# Substitutions in a nanobody against a Prymnesiophyceae ABM domain

The target is an ABM domain-containing protein from Prymnesiophyceae, possibly just one domain of it.

Target sequence: MGWVLSIKMTFGSAAERDRFGELFRPLAEWVTANEPNTLAYDLLLSDKDECVACVFERYATKADLATHQQSEPFKAFKAGLAEAEAAGTIHRVSVDGHSFNEAQVGHMQRRG

Starting nanobody: EVQLVESGGGLVQAGGSLRLSCVASGIELNDGLNAWYRQPPGNERDWVATILDEKIYYADSVKGRFTVSRDNAKNTLYLQMNSLEPEDTATYYCWDDDDLIWGQGTLVTVSS

Each structure and effect described here comes from computer prediction of the interface, not from measurement. Numbering runs sequentially along each chain rather than following an antibody scheme.

The nanobody sits across a helical face and neighboring strands. On the helical side, its framework W47 rests against target E85 and A86, while in CDR2, L52 meets target K78 and A79, and Y57 covers target A82, E83 and A86.

In CDR3, D97 forms salt bridges with target K78 and R92, and D98 engages target K78 and Q69. On the strands, binder L100 lies over target L5, I7 and G97, and binder W95 and W102 meet target V95.

Each mutant is compared with the parent sequence, the best design so far.

## 1. N30G, L52F, E54K, L100V

These substitutions are expected to leave affinity about the same, so the parent sequence stays. Binder F52 and V100 keep their predecessors' partners, suggesting some latitude in hydrophobic size. Positions 30 and 54 make no steady contact before or after.

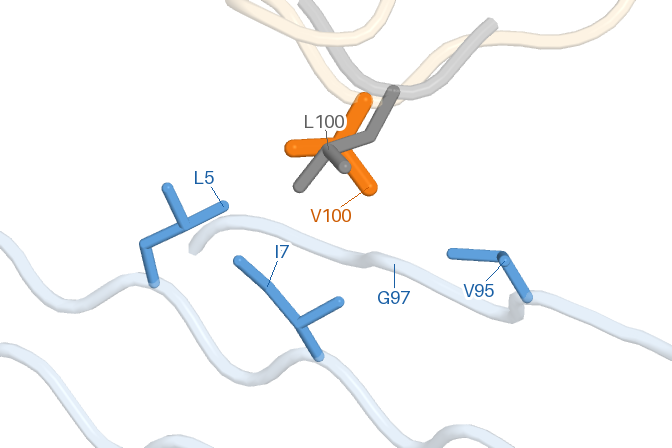
L100V near target L5, I7, V95 and G97, with the old side chain gray, the new one orange and target residues blue. Each close-up shows one of several predicted models, with close polar atoms joined by dashes; the text goes by what most predictions agree on, which may be fewer bonds.

## 2. L52P, D97N

This pair is expected to reduce affinity sharply and is dropped. No reliable pose emerges. Proline may distort CDR2, and asparagine lacks the charge that pairs with target K78 and R92; either could be responsible.

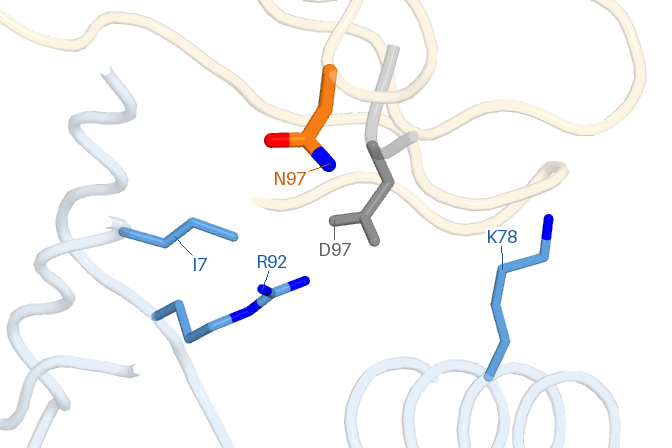
D97N with target I7, K78 and R92.

## 3. D98N

No real change in affinity is expected, and the parent sequence stands. The neutral amide loses the salt bridge to target K78 but still touches target Q69 and keeps the backbone hydrogen bond to it. Binder Y37 gains a hydrogen bond to target E85. The charge at 98 appears dispensable here.

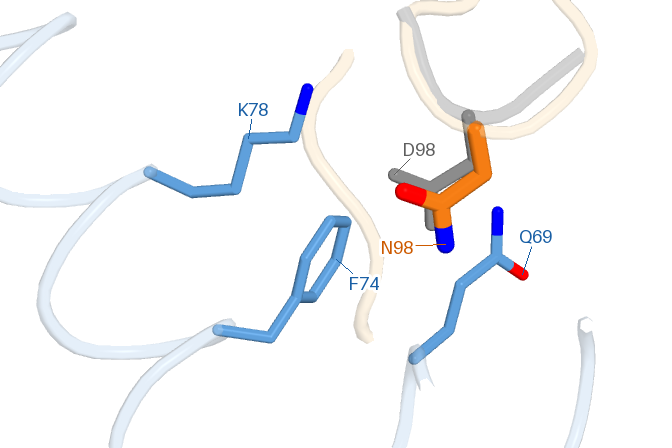
D98N with target Q69, F74 and K78.

## 4. L33Y, E54K, K55T, L100F

This mutant is expected to enhance affinity and becomes the parent sequence. In CDR1, L33 only grazes target K78 and A82, whereas tyrosine settles against both and hydrogen-bonds to target E85. Binder F100 extends its coverage to target V95.

Binder K54 and T55 make no steady contact, and D98 loses touch with target Q69. Fuller aromatic packing plausibly explains the gain, though no substitution is isolated.

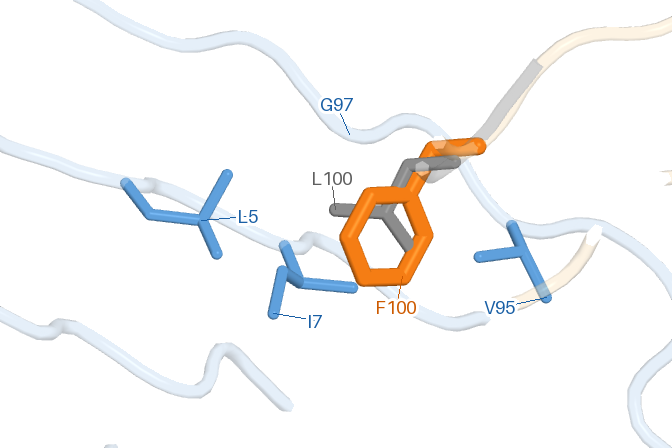
L100F with target L5, I7, V95 and G97.

## 5. L52H

Histidine is expected to enhance affinity and is carried forward. Like leucine, it lies against target K78 and A79, while binder Y33 trades target K78 for L81. A polar ring may suit this spot beside a lysine, but the contacts do not clearly explain the gain.

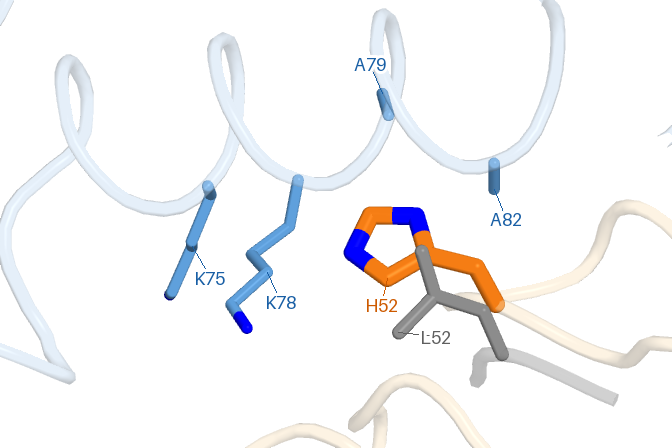
L52H with target K75, K78, A79 and A82.

## 6. Y33E, Y57I

A large reduction in affinity is expected, so neither is kept. The nanobody adopts a different pose, with E33 bridging to target K78 and R92, and I57 against target R92. The new salt bridges apparently cannot replace two rings lying on the helix.

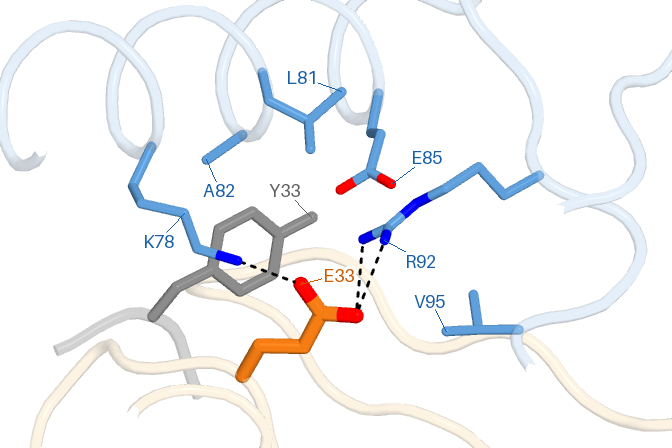
Y33E with target K78, L81, A82, E85 and R92.

## 7. Y33P, Y57P, D97P, D98L

Together these are expected to reduce affinity greatly and are discarded. The placement becomes uncertain. Both helix-facing tyrosines and both acidic partners of target K78 are gone, and three prolines may also strain the backbone.

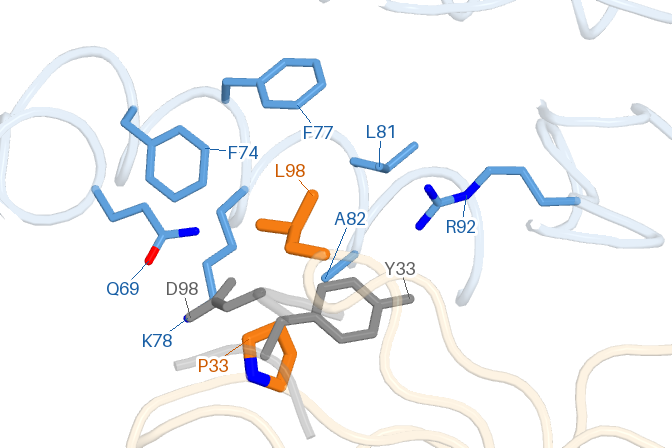
Y33P and D98L with target Q69, F74, K78, L81 and A82.

## 8. H52G, Y57R, D98N, F100S

Expected affinity falls steeply, leaving the parent sequence in place. No dependable pose is found. D98N alone was tolerated earlier, so suspicion falls on removing three rings that cover the target's helix and strands.

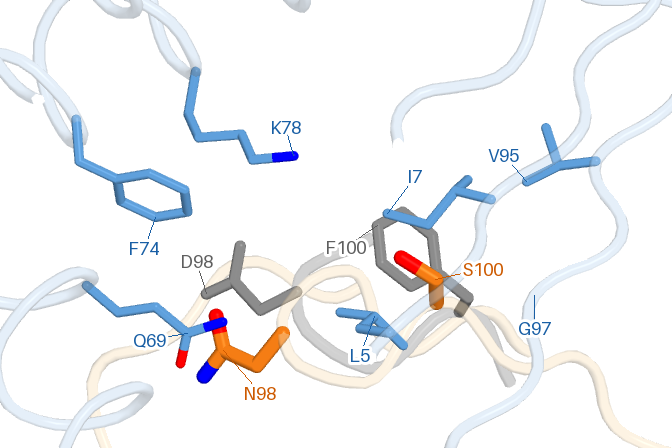
F100S and D98N with target L5, I7, Q69, K78 and V95.

## 9. D97E

This conservative substitution is expected to reduce affinity severely and is not retained. Glutamate keeps both salt bridges, to target K78 and R92, but loses the backbone hydrogen bond that D97 makes with K78 in the parent sequence.

Binder Y33, D98 and F100 also lose their respective contacts with target L81, K78 and V95. One extra methylene probably upsets the surrounding fit.

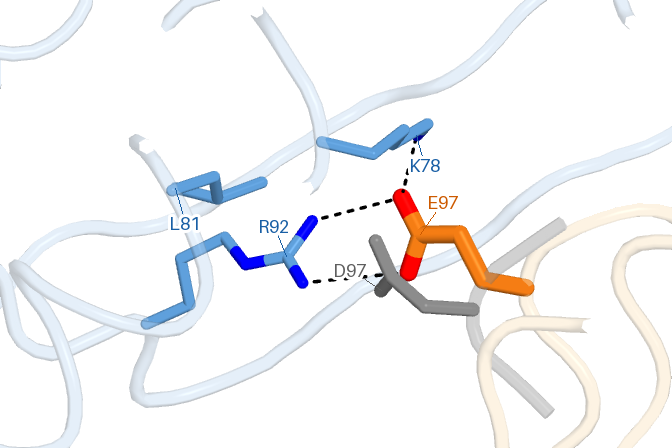
D97E with target K78, L81 and R92.

## 10. Y57T, D97E, D98L, F100Y

The combination is expected to reduce affinity heavily and is set aside. The pose shifts, binder T57 reaches only target A86, and Y100 leaves target V95 and G97. Binder L98 exchanges a salt bridge for packing against target Q69 and F74. D97E, costly on its own, could account for much of the loss.

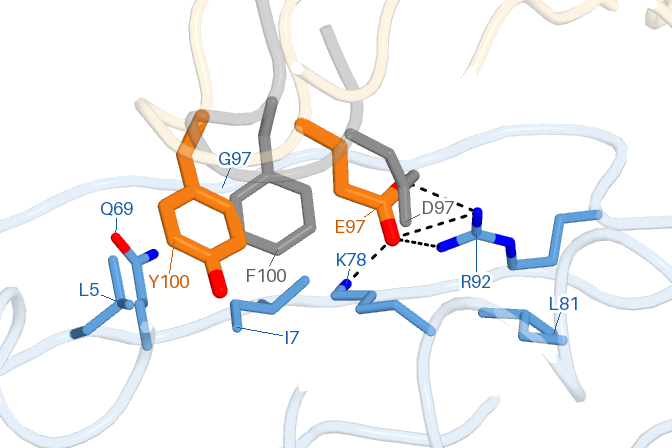
F100Y and D97E with target L5, I7, K78, R92 and G97.

## 11. N34H, T50I

These two are expected to enhance affinity, and both join the parent sequence. Binder position 34 has no steady contact either way. I50 brushes target A82, E85 and A86, where threonine brushed only A82, and binder Y33 regains target K78. With such light contacts, the benefit may be indirect, perhaps through loop positioning.

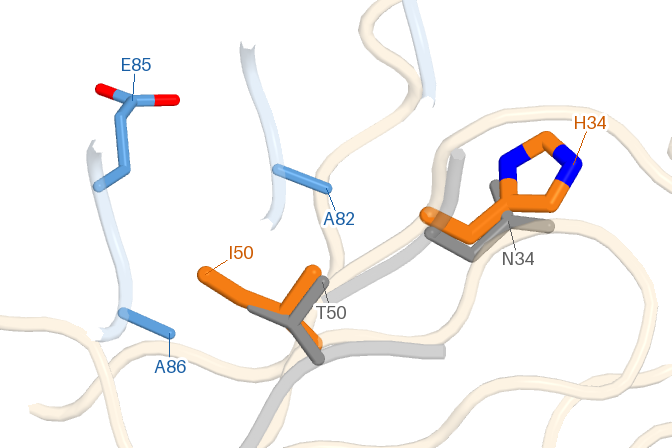
T50I and N34H with target A82, E85 and A86.

## 12. Y33L, Y57F

Affinity is expected to hold roughly steady, and the parent sequence is retained. Binder F57 keeps all of tyrosine's partners, suggesting that the ring matters more than the hydroxyl. L33 holds target K78 and A82 but loses L81 and the E85 hydrogen bond. Binder I50 now presses on target A86, possibly compensating.

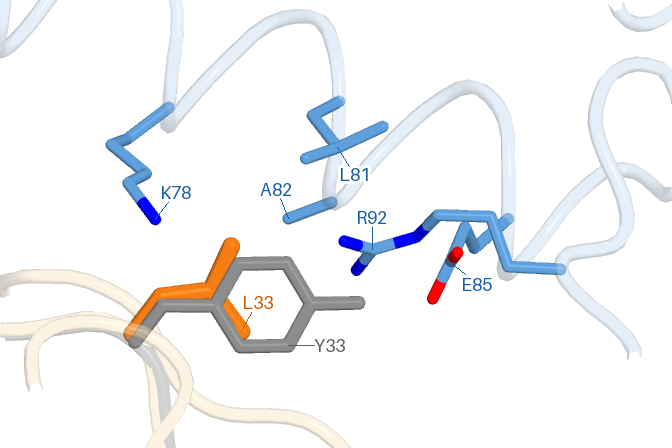
Y33L with target K78, L81, A82, E85 and R92.

## 13. Y33Q, D97P, D98N, F100A

This set is expected to reduce affinity drastically and goes no further. The complex has no trustworthy pose, perhaps because helix packing, charge pairing and strand coverage are all disturbed at once.

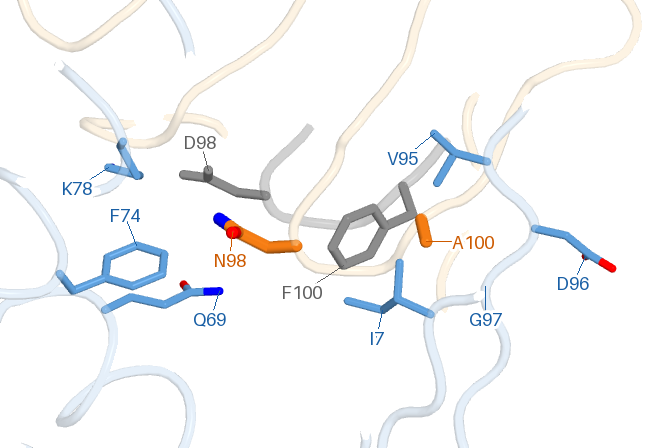
F100A and D98N with target I7, Q69, K78, V95 and G97.

## 14. Y33K

Lysine is expected to reduce affinity substantially, so tyrosine stays. K33 gains a salt bridge with target E85 but loses target L81 and brings positive charge close to target R92. Binder F100 also leaves target V95. Repulsion and poorer packing probably outweigh both the bridge and new framework contacts with target H91 and V93.

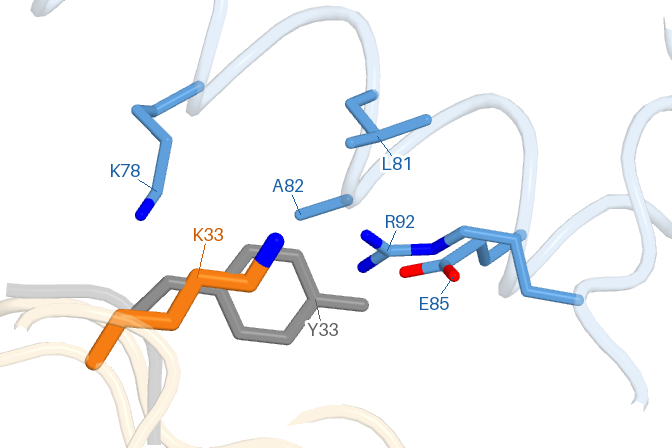
Y33K with target K78, L81, A82, E85 and R92.

## 15. I50W, H52W, Y57K, F100M

A major reduction in affinity is expected, and none is adopted. In a shifted pose, binder W50 takes over Y33's hydrogen bond to target E85, and W52 keeps only target A79. Binder K57 trades helix packing for a salt bridge with target E83, and M100 swaps target V95 for H98. Two tryptophans may crowd the helix, though their effect is not isolated.

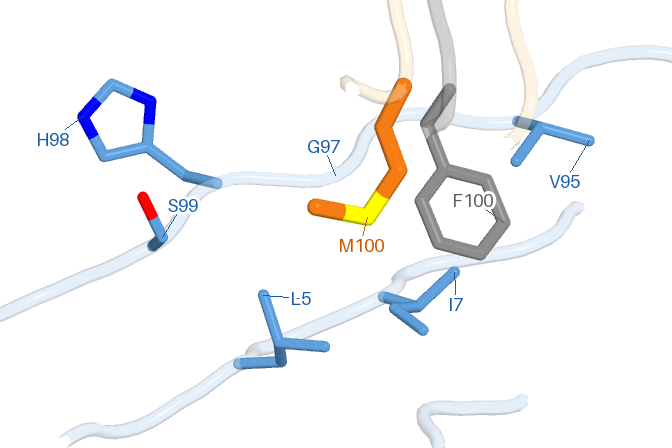
F100M with target L5, I7, V95, G97 and H98.

## 16. Y33E, W95M

This mutant is expected to reduce affinity considerably and is passed over. The pose moves, and binder E33 merely skims target K78, while M95 still meets target V95. An acid may be unwelcome near target E85, but losing the bulky tryptophan could also contribute.

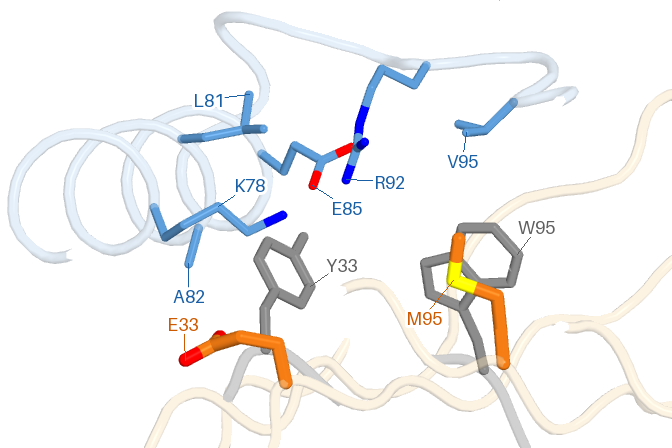
Y33E and W95M with target K78, L81, E85, R92 and V95.

## 17. Y57T

Threonine is expected to reduce affinity strongly, and the parent sequence remains. It keeps target A86 but cannot span A82 and E83. Binder I50 and H52 pick up helix contacts, yet Y33 loses target K78 and F100 loses target V95 and G97. The ring at 57 seems to brace the wider interface.

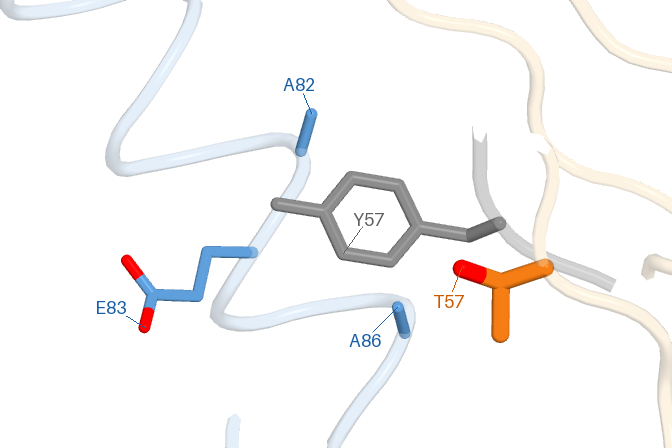
Y57T with target A82, E83 and A86.

## The final design and what the target wants

The best design is mutant 11, which carries L33Y, N34H, T50I, L52H, E54K, K55T and L100F. Its interface is confidently modelled, and it is expected to enhance affinity greatly over the start.

Final nanobody: EVQLVESGGGLVQAGGSLRLSCVASGIELNDGYHAWYRQPPGNERDWVAIIHDKTIYYADSVKGRFTVSRDNAKNTLYLQMNSLEPEDTATYYCWDDDDFIWGQGTLVTVSS

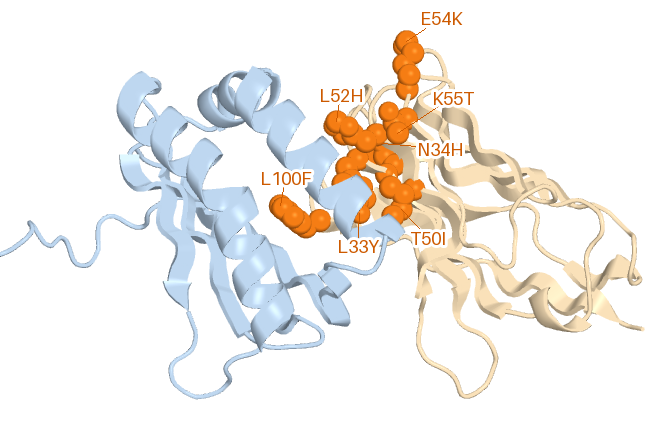
The whole final complex, with the target pale blue, the binder pale orange and side chains that differ from the start as orange spheres.

On the helix, the predictions favor an aromatic ring at binder 57, over target A82, E83 and A86, and histidine at 52, beside target K78 and A79. Binder 33 suits an uncharged packing residue: tyrosine, or leucine in the company of F57. Binder H34 and I50 are favored as a pair.

In CDR3, they favor aspartate at 97 to pair with target K78 and R92, and a hydrophobic residue at 100, with phenylalanine covering target L5, I7, V95 and G97. The charge at binder 98 looks optional.

They argue against charge at binder 33, lengthening D97, shrinking Y57, and combinations that introduce prolines or strip several rings. Here, a new salt bridge is not predicted to repay lost packing.